Scientist: The target is the Tudor domain of human TDRD12, a putative ATP-dependent RNA helicase, and the binder is an antibody Fv.

Target sequence: IVDKHMDLYATLNAEMNEYFKDSNKTTVEKVEKFGLYGLAEKTLFHRVQVLEVNQKEDAWALDDILVEFIDEGRTGLVTRDQLLHLPEHFHTLPPQAVEF

Starting Fv: VH: EVQLVESGGGLVQPGGSLRLSCAASGFTLSRYTMNWVRQAPGKGLEWVGEIDRFLIEATTHYAESVKGRFTISRDDSKNSLYLQMNSLKTEDTAVYYCARERRIRSSGGGPFYYLDPWGQGTTVTVSS VL: DIVMTQTPLSLSVTPGQPASISCKSSQSLVNFLGITFLNWVLQKPGQSPQRLIYEVSNRHSGVPDRFSGSGSGTDFTLKISRVEAEDVGVYYCMQNAQGVTFGQGTKLEIK

A model of the two together, with the target as the first chain:
Amino acid sequence: IVDKHMDLYATLNAEMNEYFKDSNKTTVEKVEKFGLYGLAEKTLFHRVQVLEVNQKEDAWALDDILVEFIDEGRTGLVTRDQLLHLPEHFHTLPPQAVEF
Amino acid sequence: EVQLVESGGGLVQPGGSLRLSCAASGFTLSRYTMNWVRQAPGKGLEWVGEIDRFLIEATTHYAESVKGRFTISRDDSKNSLYLQMNSLKTEDTAVYYCARERRIRSSGGGPFYYLDPWGQGTTVTVSS
Amino acid sequence: DIVMTQTPLSLSVTPGQPASISCKSSQSLVNFLGITFLNWVLQKPGQSPQRLIYEVSNRHSGVPDRFSGSGSGTDFTLKISRVEAEDVGVYYCMQNAQGVTFGQGTKLEIK
């Protein structure tokens, strides 16, 4: 599991980084529950699925959108500004993380 | 007011263990990546590690010098960050700071990150 | 592993004179969105570190305009146009593109 998934994960990240480096980033105007998006985090790019679109504002938070990082098997809050349109060919790659 | 307060420092023998705490007030700690940074006497700043802002299965990362010996955790109910230090060495003698990673919109549209605030620090001395 | 190298490590300046601190990274700090992950941090004597400059050139709130940051890619500079007594301390460049790495620090003293 780990060996193969780590290789595929590294390849996916490299492909996403190259794609978004070469293309204009298209921000998402409307976030759909269960929609699949790209997410920029520092020097990494992730595939995420939206679980909840919360409109609760925190004095120190921007927007609260609950997502699953499908290749890392984690969940967390992100902001709308981090979400980008994810080209369809990235949708067909299976999730690289398996929850147990 | 936003504040970080470290505690738990002290004198410990090589090979010993110590647990540092960082209490946050004025903000929800789990919404931010939190960092530990240390400073040996007369030396510069050295990053120790981080715990990310994921609400489920938060991931930790460590500097190579402490990997396998130090563990970062948090307790959301107490709004507190912890650093468990095991197998301590004299080289671990330092003032230990916690620091919040804050996000801001960059001029290019995506997020930029910086550390603010920093706590006052707590001193760990590892000596025979 | 990104290494941050500062020069000089120590700087003694007559009040009112300029100061310049160089910081070089072992690899580019620019991500795929064009964001450059370079910060400057100041530690005044007996105090905790504090924010100074973000994203290469932007002063944090409360930072005097005599401080300016510049650079791109791997080469960065912090300048103080007219050094004042309150500017004494240790200045660190900090990258947070991959993990967090500090430069060695530059100690600024008044001559």

Where does the antibody sit?

Colleague: Mostly across strands bearing the target's Glu41, Phe69 and Arg74 to Leu77, reaching Lys42 in a loop and Asp81 and Gln82 in a helix. Every structure and outcome here is a computed prediction, not a measurement. Antibody residues take the prefix H: or L: for heavy or light chain, target residues take none, and numbering is sequential along each chain.

Scientist: What happens with H:Tyr32Arg, H:Phe54His and H:Tyr113Glu together?

Colleague: H:Tyr32 has no stable contact, H:Phe54 lies against Phe69 and Arg74 to Gly76, and H:Tyr113 hydrogen-bonds to Glu41 and touches Lys42. The design ranks worse than the start, which remains our baseline. Its placement is too uncertain to read contacts from, though a more polar residue by Phe69 or an acid by Glu41 could be unfavorable.

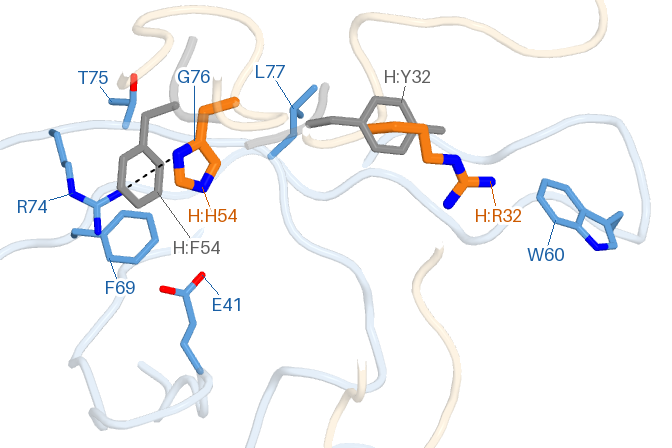
H:Phe54His and H:Tyr32Arg are shown with old side chains gray, new ones orange and target residues, including Trp60, Phe69 and Arg74, blue. Here and below, any dashes link polar atoms that lie close in one sampled model; some don't hold up in repeat predictions, and the text doesn't count them.

Scientist: How about H:Arg31Lys, H:Glu57Val and L:Asn58Lys?

Colleague: H:Arg31 grazes Leu77, H:Glu57 brushes Gly73 and Arg74, and L:Asn58 has no regular partner. Predicted affinity is about the same, so the baseline stays. H:Val57 rests on Arg74, while H:Lys31 approaches the similarly charged Lys56, so small gains and costs may cancel.

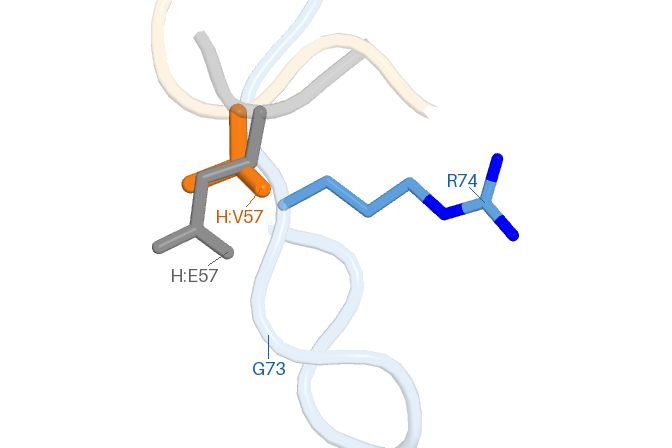
H:Glu57Val appears with Gly73 and Arg74.

Scientist: And H:Phe54Leu, H:Leu55Phe and H:Glu57Pro?

Colleague: All lie in CDR-H2, where H:Phe54 covers the Phe69 patch, H:Leu55 forms a backbone hydrogen bond with Thr75, and H:Glu57 skims Gly73 and Arg74. This design is far superior by the score and becomes the baseline. The antibody shifts: H:Leu54 meets Glu41 and Phe69 and pairs backbones with Leu77, H:Phe55 lies against Phe69 and Arg74, and the H:Pro57 backbone hydrogen-bonds to Arg74. A ring at H:55 plausibly suits both an aromatic neighbor and arginine's flat cation, but no substitution can take sole credit.

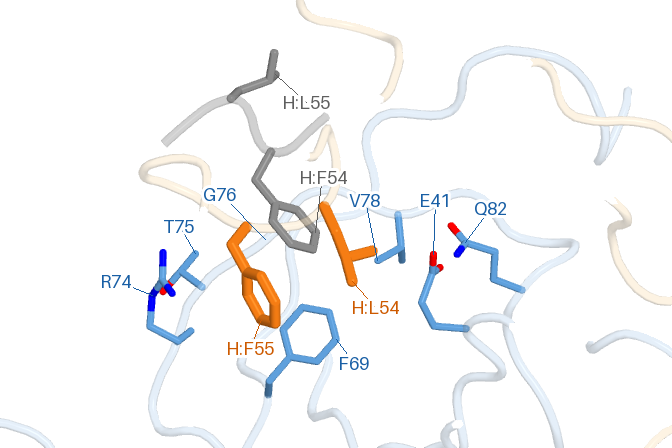
H:Phe54Leu and H:Leu55Phe are shown near Glu41, Phe69 and Arg74, with the old binder laid onto the new pose.

Scientist: What does H:Phe55Asp do?

Colleague: It replaces the ring touching Phe69 and Arg74. The modelled interface deteriorates sharply, and phenylalanine stays. Aspartate forms a salt bridge with Arg74, but both it and H:Leu54 lose contact with Phe69. Charge pairing apparently cannot replace that nonpolar packing.

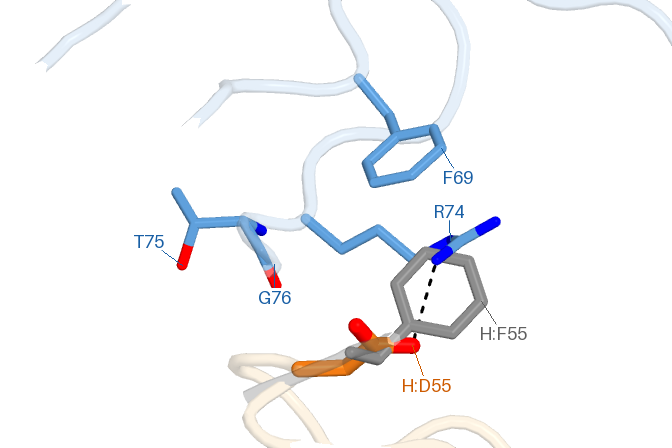
H:Phe55Asp is drawn with Phe69 and Arg74 to Gly76.

Scientist: What about H:Arg53Ile, H:Phe55Tyr and L:Phe37Gln?

Colleague: In the baseline, H:Arg53 hydrogen-bonds to Gln82, H:Phe55 covers Phe69 and Arg74, and L:Phe37 leans on Lys42. The design ranks about level and is not kept. The pose moves, and neither H:Ile53 nor L:Gln37 holds a contact. Tyrosine still covers Phe69 and Arg74, suggesting either ring serves there.

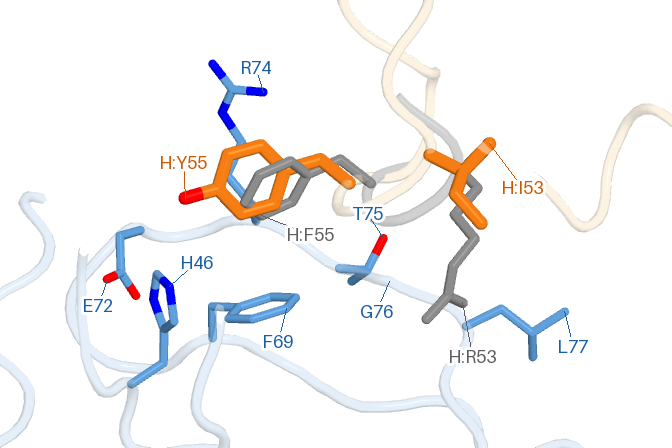
H:Phe55Tyr and H:Arg53Ile appear with Phe69, Arg74 and Leu77.

Scientist: How does H:Pro111Phe fare?

Colleague: That CDR-H3 proline rests against Trp60. Predicted affinity is slightly higher, making this the baseline. Phenylalanine lies over Asp81 and Gln82, while H:Arg103 gains a hydrogen bond to Gln82 and H:Arg105 a salt bridge to Asp81. The broader side chain may help seat the loop on this helix.

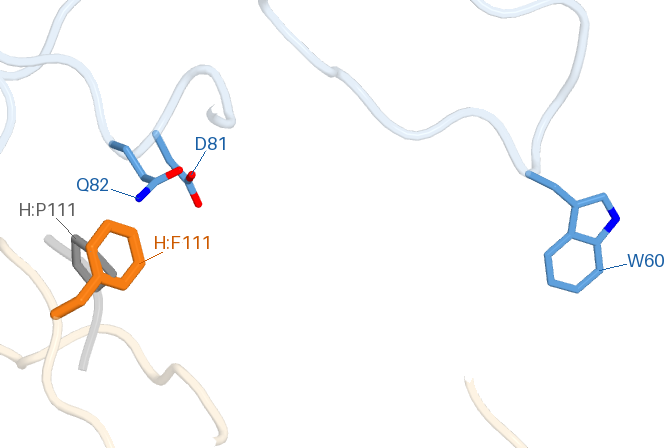
H:Pro111Phe is shown with Trp60, Asp81 and Gln82.

Scientist: And H:Arg31Leu?

Colleague: This CDR-H1 arginine now touches Leu62 and forms a salt bridge with Asp64. The design probably ranks worse, so arginine stays. Leucine keeps the Leu62 contact but cannot pair with an acid, and some CDR-H2 hydrogen bonds to Arg74 disappear. Positive charge may be useful here.

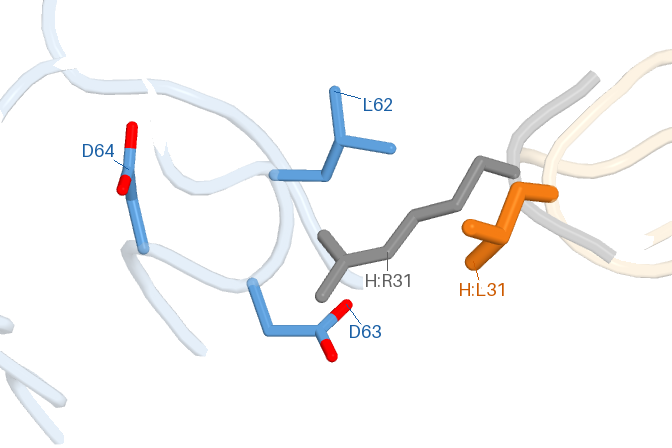
H:Arg31Leu appears beside Leu62, Asp63 and Asp64.

Scientist: What comes of H:Ala58Pro, H:Ile104Val and L:Ile35Val?

Colleague: None of the original residues consistently touches the target. The ranking hardly moves, and the baseline stands. Proline just reaches Arg74 and the valines find no partner, as might be expected of peripheral positions. Elsewhere, H:Arg31 trades Asp64 for Asp63.

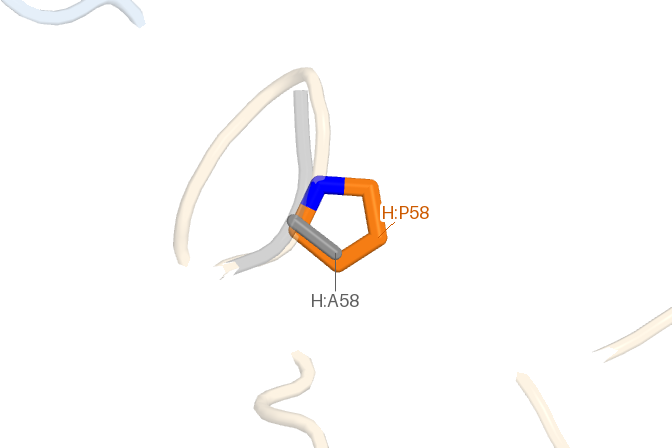
H:Ala58Pro is shown with no target residue near enough to draw.

Scientist: What about H:Phe111His?

Colleague: The phenylalanine sits on Asp81 and Gln82. Predicted affinity is essentially unchanged, so it remains. Histidine covers the same residues and adds a hydrogen bond to Asp81, while the H:Arg105 salt bridge is lost. A flat ring may matter more than its polarity.

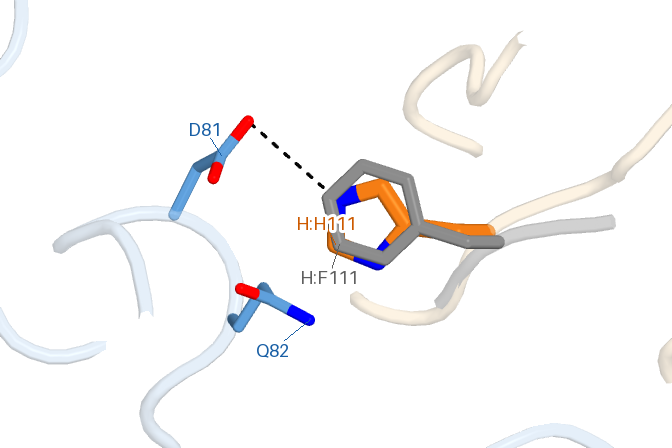
H:Phe111His is drawn with Asp81 and Gln82.

Scientist: And H:Arg53Pro, H:Gly108Tyr and H:Phe112Ala?

Colleague: H:Arg53 now only grazes Leu77 and Gln82, and the other two, in CDR-H3, have no lasting contact. The modelled interface improves, and all three enter the baseline. None of the new residues engages the target, although H:Phe55 gains contact with Glu72 and H:Ile56 with Thr75. The contacts don't clearly explain the gain; altered loop shape is one possibility.

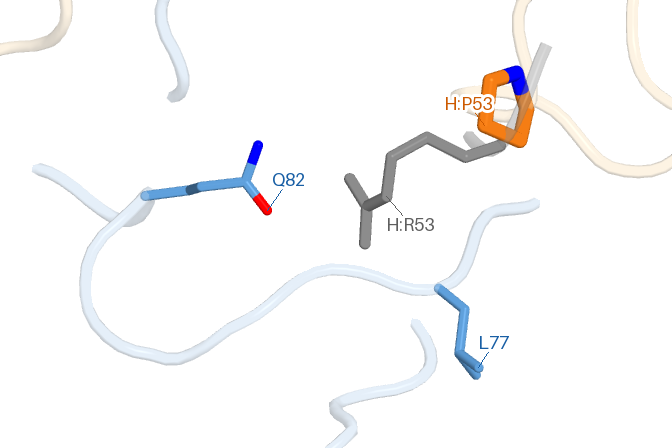
H:Arg53Pro appears with Leu77 and Gln82.

Scientist: How do H:Phe55Gln, H:Arg103His and L:Leu33Tyr do?

Colleague: H:Phe55 contacts Phe69, Glu72 and Arg74. H:Arg103 hydrogen-bonds to Thr79, pairs with Asp81 and rests on Gln82, while L:Leu33 brushes Ala40. The design is far inferior by the score and is dropped. In a shifted pose, glutamine retains only Arg74, histidine touches Asp81 and Gln82 with a hydrogen bond replacing the salt bridge, and tyrosine meets Lys21 and Phe45. Losing the H:55 ring or the H:103 charge could each contribute.

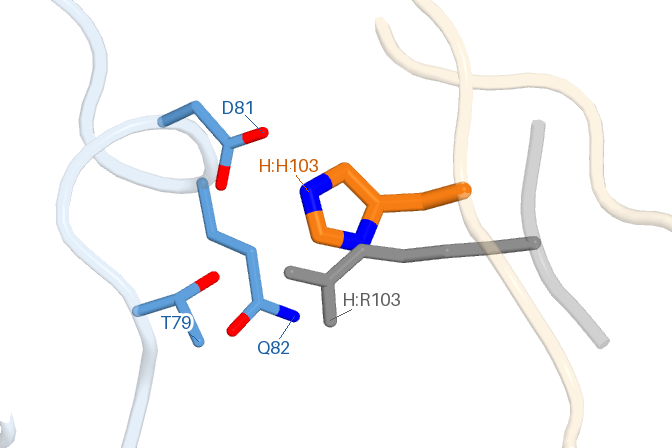
H:Arg103His is shown with Thr79, Asp81 and Gln82.

Scientist: What does L:Asn96Asp change?

Colleague: This CDR-L3 asparagine hydrogen-bonds to Lys42 through its backbone. The design ties roughly with the baseline, which stays. Aspartate preserves that bond without forming a salt bridge, which may be why its charge adds little.

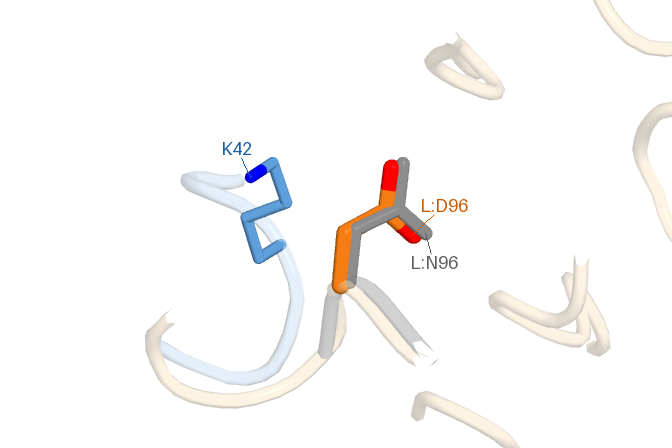
L:Asn96Asp appears next to Lys42.

Scientist: And H:Ile56Arg?

Colleague: The isoleucine pairs backbones with Thr75 and lies along Thr75 to Leu77. Predicted affinity stays about level, and isoleucine is retained. Arginine keeps the backbone bond and still touches Thr75 and Gly76, so the main chain seems to matter most here.

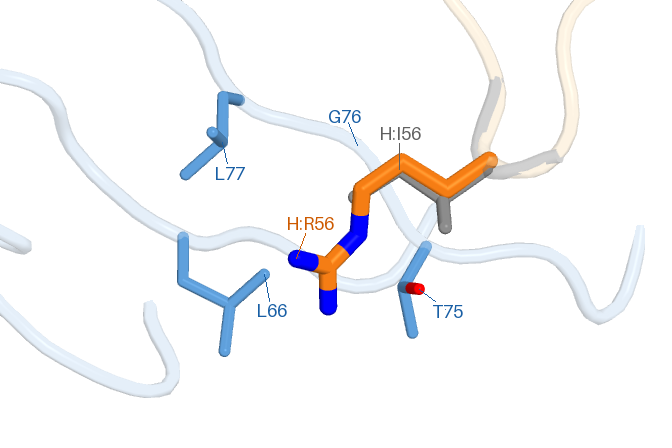
H:Ile56Arg is drawn with Leu66 and Thr75 to Leu77.

Scientist: What about H:Thr59Asp, H:Arg103Leu and L:Asn96Trp?

Colleague: H:Thr59 skims Arg74, H:Arg103 engages Thr79, Asp81 and Gln82, and the L:Asn96 backbone bonds to Lys42. This design ranks far worse and is set aside. Aspartate gains a salt bridge to Arg74, but leucine scarcely reaches Gln82, tryptophan only grazes Lys42, and H:Phe111 leaves the helix. Loosening CDR-H3 is a plausible cause, though the substitutions' effects cannot be separated.

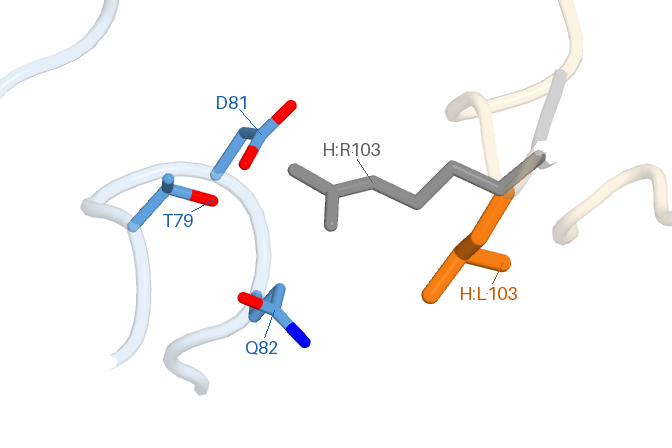
H:Arg103Leu appears with Thr79, Asp81 and Gln82.

Scientist: Which design is best overall?

Colleague: The one carrying H:Arg53Pro, H:Phe54Leu, H:Leu55Phe, H:Glu57Pro, H:Gly108Tyr, H:Pro111Phe and H:Phe112Ala. It ranks far better than the start, and its interface is predicted with moderate confidence.

Final Fv: VH: EVQLVESGGGLVQPGGSLRLSCAASGFTLSRYTMNWVRQAPGKGLEWVGEIDPLFIPATTHYAESVKGRFTISRDDSKNSLYLQMNSLKTEDTAVYYCARERRIRSSYGGFAYYLDPWGQGTTVTVSS VL: DIVMTQTPLSLSVTPGQPASISCKSSQSLVNFLGITFLNWVLQKPGQSPQRLIYEVSNRHSGVPDRFSGSGSGTDFTLKISRVEAEDVGVYYCMQNAQGVTFGQGTKLEIK

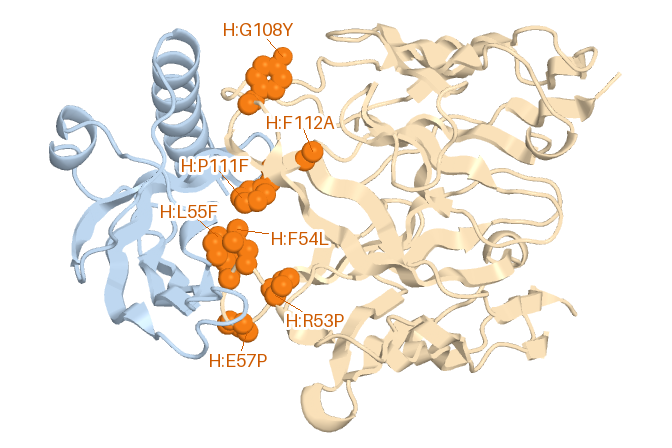
The final complex shows the target in pale blue, the binder in pale orange and the changed side chains as orange spheres.

Scientist: So what does this target want from a binder?

Colleague: The predictions favor an aromatic ring at H:55 against Phe69 and Arg74, with leucine alongside at H:54 and backbone pairing between H:56 and Thr75. Around Asp81 and Gln82, they modestly favor a flat ring at H:111 and appear to favor arginine at H:103, though that position changes only in combination. A positive side chain at H:31 probably helps near Asp64.

In the final model, H:Glu101, H:Tyr113, L:Asn31, L:Phe37 and L:Asn96 surround Lys42, and L:Phe32 sits against Phe20, Phe45 and Leu84, but these designs say less about what those positions require.

The predictions argue most clearly against aspartate at H:55. Glutamine there, histidine or leucine at H:103, and tryptophan at L:96 are also suspect, on evidence from combined substitutions. Above all, they favor keeping Phe69 covered over trading that packing for a salt bridge to Arg74.